# A helical minibinder against MarA

The target was the multiple antibiotic resistance protein MarA from Bacillota, or possibly one domain of it. The site was a mostly helical surface near its N terminus and across the middle of its chain, and the binder was a 92-residue miniprotein.

Target sequence: MEWIERLNSAVEYMEDHLLEKIDYEKVAEIANFPAYHFQRMFFYMTNISVSEYIRRRKMSLAAVDLQDAGAKVIDIALKYGYDSPTAFNRAFQSIHGIAHHL

Starting binder: MSKEEKRRAGYALVKMLLYAMQVYADPALTVKLYKLVKEFDKAAAKKDDEKAFKIYKELYKLKNELPEEGRKVANPYLQLLPEEAGYDPDDN

Backbone model:
Amino acid sequence: MEWIERLNSAVEYMEDHLLEKIDYEKVAEIANFPAYHFQRMFFYMTNISVSEYIRRRKMSLAAVDLQDAGAKVIDIALKYGYDSPTAFNRAFQSIHGIAHHL
Amino acid sequence: MSKEEKRRAGYALVKMLLYAMQVYADPALTVKLYKLVKEFDKAAAKKDDEKAFKIYKELYKLKNELPEEGRKVANPYLQLLPEEAGYDPDDN
């Protein structure tokens, strides 16, 4: 099915560029959908917006980074675009702690 | 669909499943899924259908570690995979 392959390619583009400002027009071009339509279709398939997906994926990758023995929270916070360990911890708790309450 | 087209579609569906599950996973499960993404990429590059199927079966088990919302998102992907790559989502 060609459309699922194109959708997967668009998601992989986002995964490869999570630490950059993602160009949503480029994502939609890869998926071969208008940007507005891609956002709605993505929501139907994942139950979250594209911007929320990116935010959660950053926190998932941060969780992986924290497994390193020499990991420093301030370095990881800065890597994922947070101004401080406090801001990073709040975002991390919001995403991962919410899963425990639901 | 040709045999090769079915393989590509099945691989794309497993990749989408892996990414979707990570959205809802806690940190411990995220580490497991991250490793499976890497293993799946290697299997897909080699067209190793047997390894890809083993990874799919692992995801079927790991789905149960997700909250309800995550399971609802993951289940449609799991139901599609047997037809595209010979996977059985109801395998107990």

All structures and binding outcomes here were predicted by a computer model, and none was measured.

Binder helix 1 lay along the target's Ile4 to Glu15 and reached Tyr53, Arg56 and Arg57. Helix 2 met the target's Ser60 to Gln67 and His96, while helix 4 met its Met45 and Thr46. Every edit was to the binder, and each mutant was compared with the parent sequence, the best design up to that point.

## The helix 1 and helix 4 faces

Y19K weakened predicted binding. In helix 1, the binder's Tyr19 had packed against the target's Val11 and Glu15. Lysine kept Val11, hydrogen-bonded to Asn8 and formed a salt bridge with Glu12, but lost Glu15. The new polar contacts apparently did not replace a broad ring.

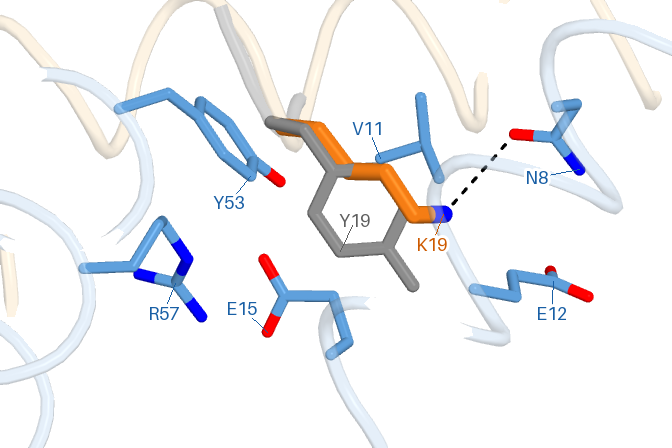
Y19K near the target's Asn8, Val11, Glu12 and Glu15, with the old side chain gray, the new one orange and target residues blue. These views use one predicted model apiece and draw its polar contacts as dashes; the discussion ignores those that don't recur across predictions.

Y77E scored far below the parent sequence. From helix 4, the binder's Tyr77 had rested on the target's Met45 and hydrogen-bonded to its backbone. Glutamate made no lasting contact, and small gains elsewhere did not compensate. A charge probably suited this nonpolar patch poorly.

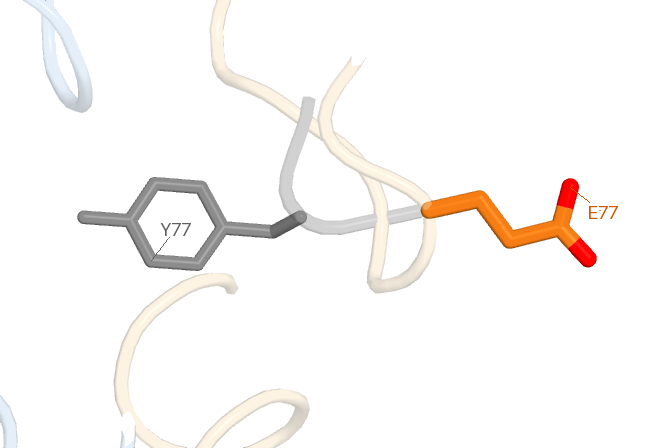
Y77E, with the old binder overlaid on the new pose and no target residue close enough to draw.

Y19R was disfavored by the calculation. Arginine kept the tyrosine's packing on the target's Val11 and Glu15 and formed salt bridges with Glu12 and Glu15. However, it brought positive charge near the target's Arg57, and the binder's Arg8, Ala12 and Met16 each lost a packing contact. As with lysine, charge pairing seemed a poor trade for the ring.

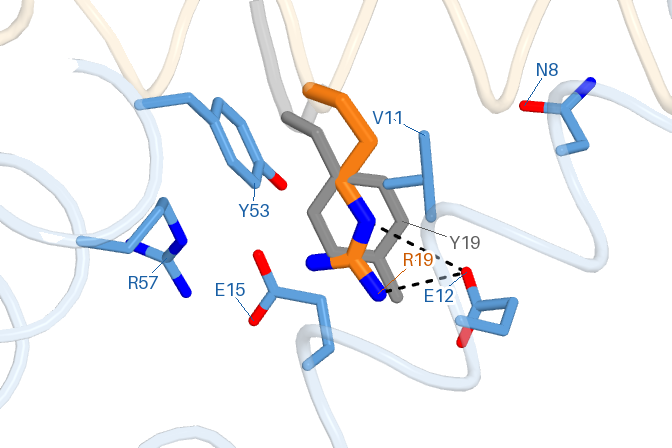
Y19R among the target's Val11, Glu12, Glu15 and Arg57.

With V23D, predicted binding was much weaker. The binder's Val23, at the end of helix 1, had nestled against the target's Ile48, Tyr53 and Arg56. The model could not place the mutant reliably. Despite the nearby arginines, burying a carboxylate here was probably costly.

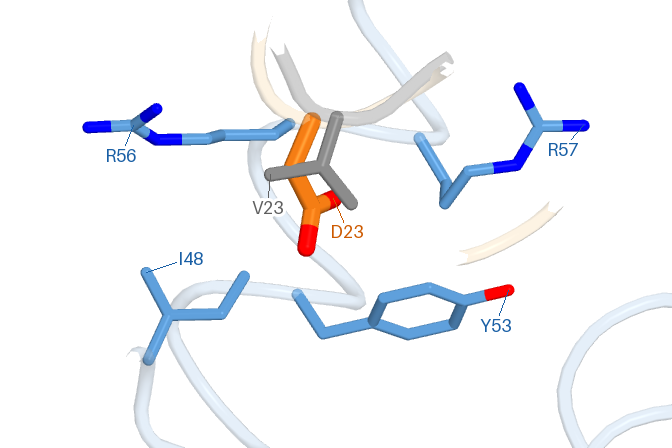
V23D overlaid on the earlier design's pose, beside the target's Ile48, Tyr53, Arg56 and Arg57.

## Helix 1, the following loop and helix 2

Y19M/P27A fell far below the parent sequence. Methionine kept the target's Val11 but lost Glu15. In helix 2, the binder's Pro27 had touched the target's Phe92 and His96, whereas alanine held only His96, adding a backbone hydrogen bond. The binder's Gln22 also lost its hydrogen bond to the target's Arg57. Either edit could have caused the drop.

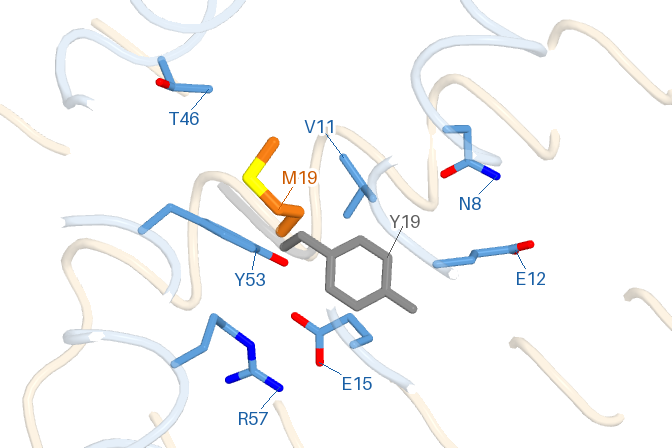
Y19M with the target's Val11, Glu15 and neighboring residues.

The calculation strongly disfavored R8M/A25I. The binder's Arg8, in helix 1, had formed a salt bridge with the target's Glu5, which methionine could not do. Its Ala25, in the loop, had only grazed the target's His96. No dependable pose emerged, so lost charge and added loop bulk were both possible causes.

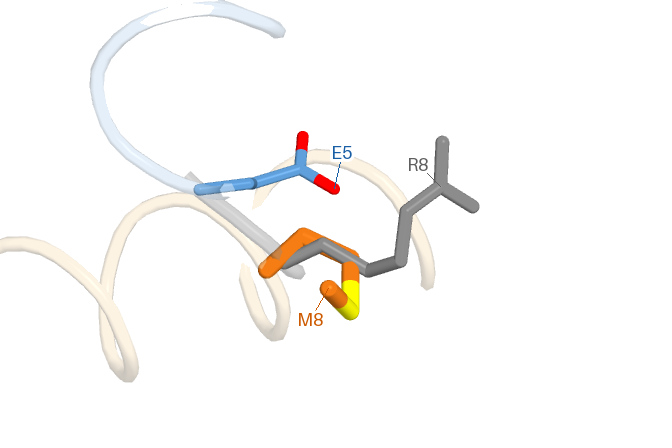
R8M overlaid on the earlier design's pose, beside the target's Glu5.

A25N/V31G also gave much weaker predicted binding, with an uncertain pose. Asparagine put a polar group in the loop, while glycine removed the helix 2 side chain that had leaned on the target's Gln67. Glycine can also loosen a helix, but the two edits could not be judged separately.

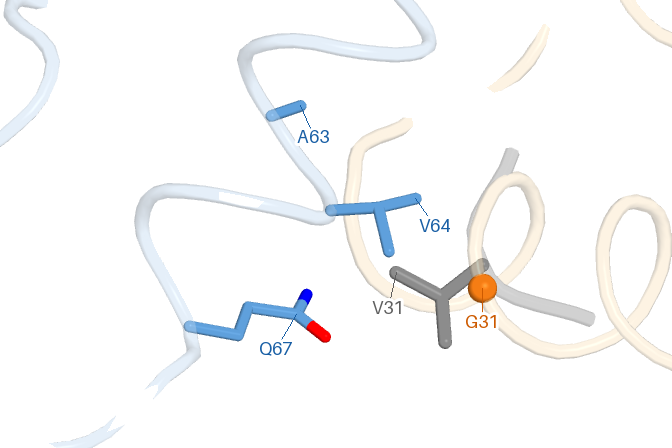
V31G near the target's Ala63, Val64 and Gln67.

## Around the target's first helix and Met45

K15R left predicted binding about the same. Like the binder's Lys15 in helix 1, arginine formed a salt bridge with the target's Glu12. It added packing on Asn8 and Glu12 and a hydrogen bond to Asn8, without evident benefit. Lysine was retained.

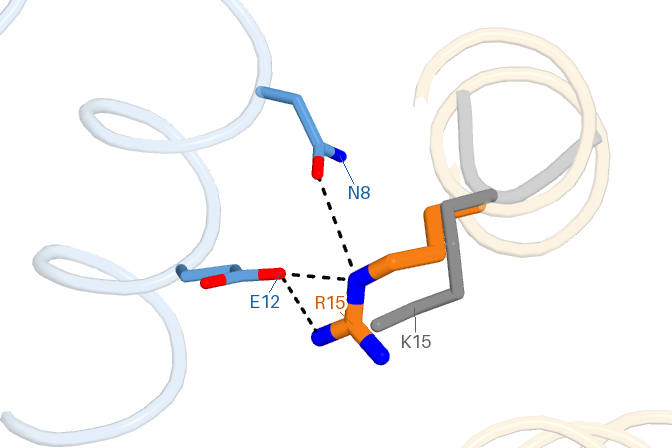
K15R beside the target's Asn8 and Glu12.

M16L/Y77F scored above the starting design and became the parent sequence. In helix 1, leucine covered the same target residues as methionine: Leu7, Asn8 and Val11. Phenylalanine stayed on the target's Met45 while giving up the tyrosine's hydrogen bond, which thus seemed dispensable. The binder's Tyr19 gained a hydrogen bond to the target's Glu12. This mutant alone could not show which edit helped.

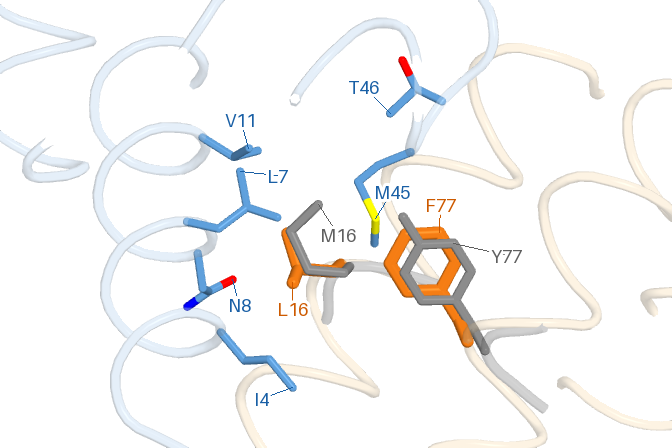
M16L/Y77F with the target's Leu7, Asn8, Val11, Met45 and Thr46.

Predicted binding was weaker with F77Q. The ring had packed on the target's Met45, but glutamine found no stable partner. Together with the glutamate mutant, this suggested that the patch preferred a nonpolar side chain even to a neutral polar one.

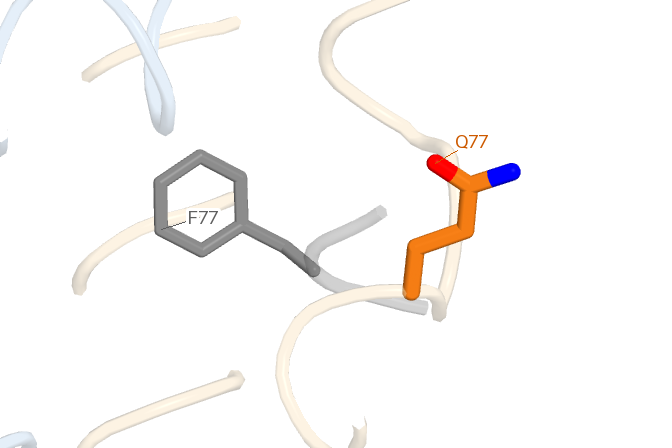
F77Q, with the old binder overlaid on the new pose and no target residue within drawing range.

A12R was heavily disfavored by the calculation. The binder's Ala12, in helix 1, had fitted against the target's Ile4, Glu5 and Asn8. Arginine lost Ile4 and formed a salt bridge with Glu5, while the binder's Arg8 lost its own bridge to that residue. The binder's Tyr19 also let go of the target's Glu12. A long side chain probably disturbed the close approach of the helices.

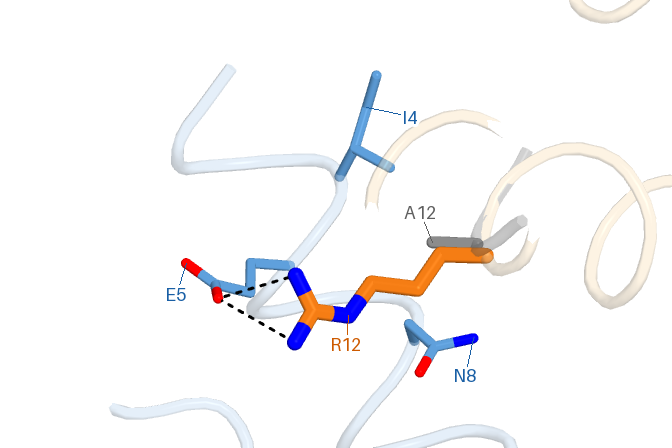
A12R against the target's Ile4, Glu5 and Asn8.

A12S/A25L scored far below the parent sequence and had no reliable pose. Serine added a hydroxyl where alanine had met the target's first helix, and leucine enlarged the loop residue near the target's His96. Every mutant replacing the binder's Ala25 had fared badly, but each carried a second edit, so its role stayed unresolved.

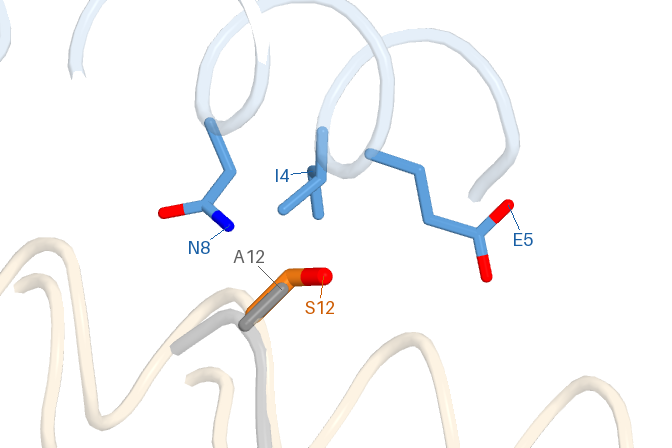
A12S near the target's Ile4, Glu5 and Asn8.

## Helix 2 and the central contacts

V37G strengthened predicted binding and was carried into the parent sequence. Neither valine nor glycine at this helix 2 position touched the target consistently, so the contacts did not explain the gain.

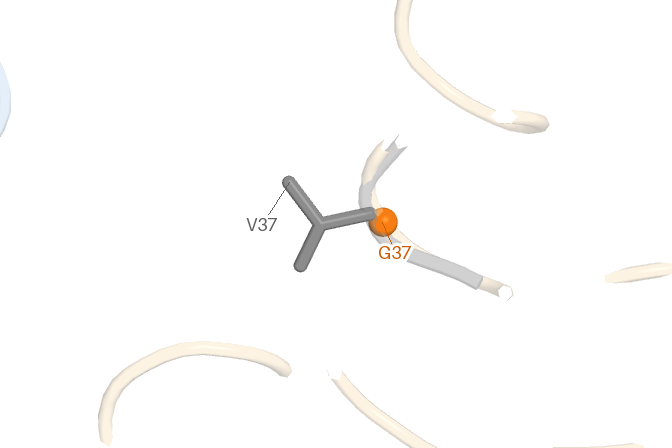
V37G, with no target residue near enough to be shown.

For V23W, predicted binding was much weaker. In this parent sequence, valine sat against the target's Tyr53, Arg56 and Arg57. Tryptophan touched Thr46, Ile48, Tyr53 and Arg57 and made a backbone hydrogen bond with Arg56. However, the binder's Tyr24 and Glu69 lost hydrogen bonds to the target's Thr46 and Asn47, respectively. Taken with aspartate, this suggested a site suited to a compact nonpolar residue.

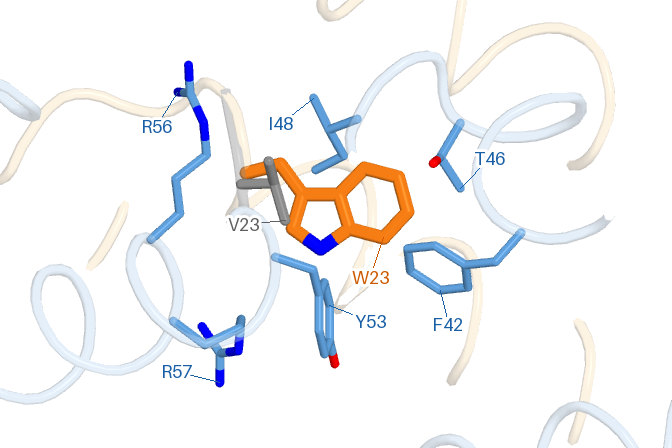
V23W among the target's Thr46, Ile48, Tyr53, Arg56 and Arg57.

## Helix 4 and the early turns of helix 1

F77M scored about level with the parent sequence. Methionine only brushed the target's Met45, where the ring had packed, while the binder's Tyr19 picked up the target's Tyr53. Nonpolar character therefore seemed to matter more than aromaticity. Phenylalanine stayed.

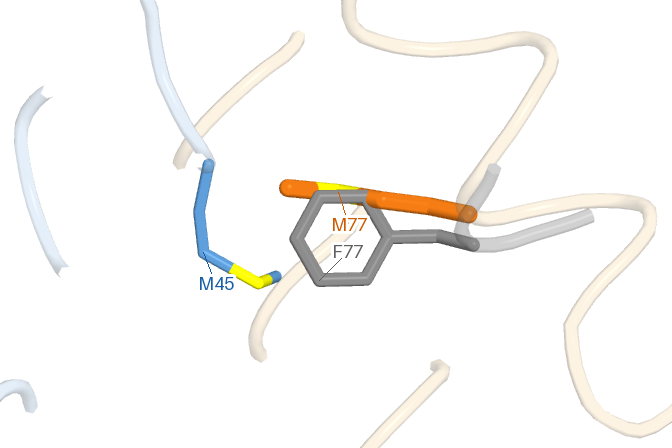
F77M beside the target's Met45.

E84R made little difference to predicted binding and was not kept. The binder's Glu84, in helix 4, had made a glancing contact with the target's Met1, and arginine made no persistent one. The charge at this edge appeared unimportant.

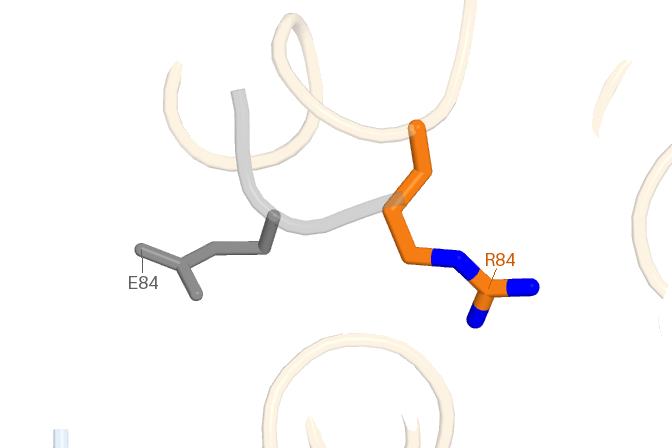
E84R, with the old binder overlaid on the new pose and no target residue close enough to appear.

The calculation favored L16M, and the restored methionine entered the parent sequence. Both side chains packed on the target's Leu7, Asn8 and Val11, so the visible differences lay elsewhere. The binder's Tyr24, Val73 and Pro76 gained packing on the target's Arg56, Ile48 and Met45, respectively. Meanwhile, the binder's Ala12 lost the target's Ile4 and Glu5, and Tyr24 lost its hydrogen bond. Flexible methionine may have let the binder settle differently. The result hinted that Y77F had supplied the earlier double mutant's gain, although V37G had since changed the background.

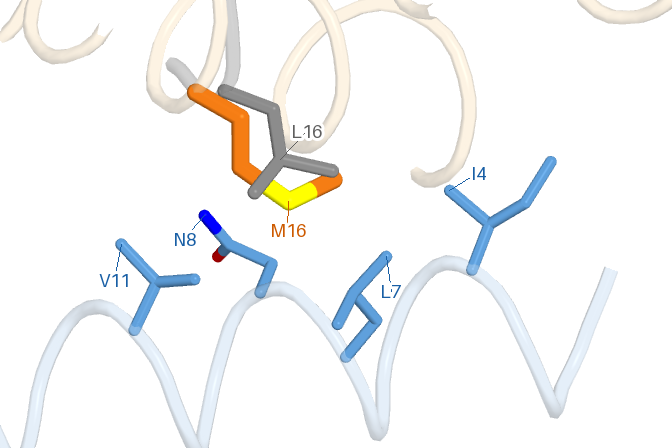
L16M against the target's Ile4, Leu7, Asn8 and Val11.

E5Q scored below the parent sequence. The binder's Glu5, early in helix 1, had only skimmed the target's Met1, and glutamine made no regular contact. So small a change offered little explanation.

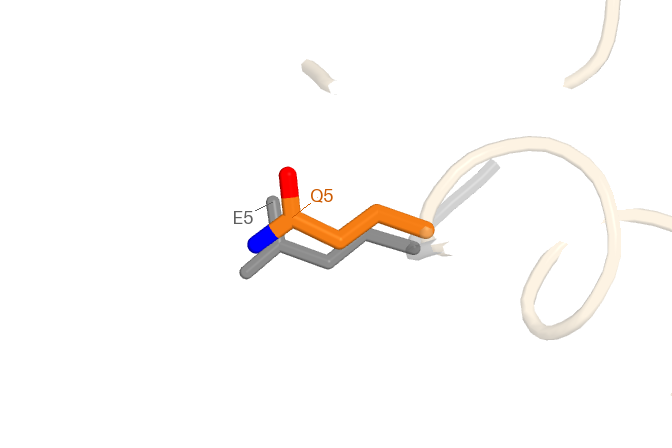
E5Q, with no target residue close enough to draw.

With E84K, predicted binding was essentially unchanged. Glutamate now packed on the target's Ile4, and lysine touched both Ile4 and Met1. Charge reversal again seemed tolerated, and glutamate was retained.

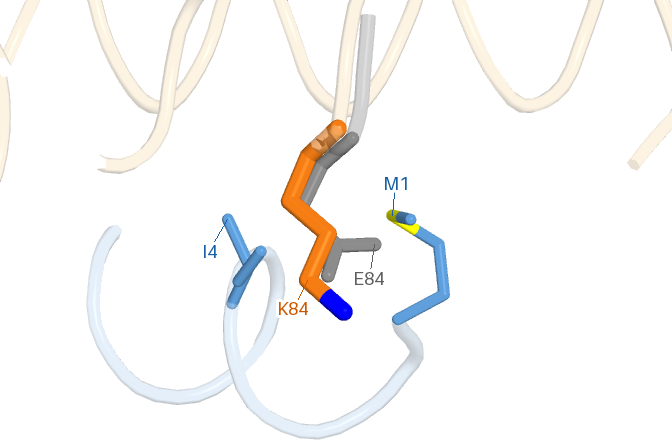
E84K beside the target's Met1 and Ile4.

## The whole interface

The best design was the parent sequence left by L16M, differing from the start only by V37G/Y77F. Its predicted binding was far stronger than the starting design's, and its interface was modelled with confidence.

Final binder: MSKEEKRRAGYALVKMLLYAMQVYADPALTVKLYKLGKEFDKAAAKKDDEKAFKIYKELYKLKNELPEEGRKVANPFLQLLPEEAGYDPDDN

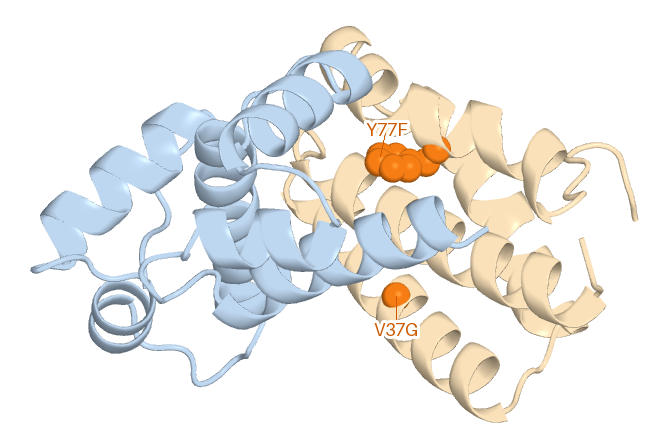
The final complex, with the target pale blue, the binder pale orange and the positions changed from the start as orange spheres.

The predictions favored a closely fitted, largely nonpolar face on binder helix 1: small Ala12 by the target's Asn8, Met16 over Leu7 and Val11, a tyrosine ring at 19 across Val11 and Glu15, and compact Val23 against Tyr53, Arg56 and Arg57. On helix 4, they favored a nonpolar residue at 77 beside the target's Met45, with phenylalanine and methionine about equal. They also preferred the binder's Gly37 and Glu5, for unclear reasons.

The binder's Arg8 and Lys15 paired with the target's Glu5 and Glu12, and arginine served equally at 15. The binder's Gln22, Pro27, Thr30, Val31 and Tyr34 extended the interface, though none was tested alone.

The calculation disfavored arginine at binder position 12, positive charge at 19, aspartate or tryptophan at 23, and glutamate or glutamine at 77. Extra salt bridges brought no predicted gain when they came at the cost of existing packing.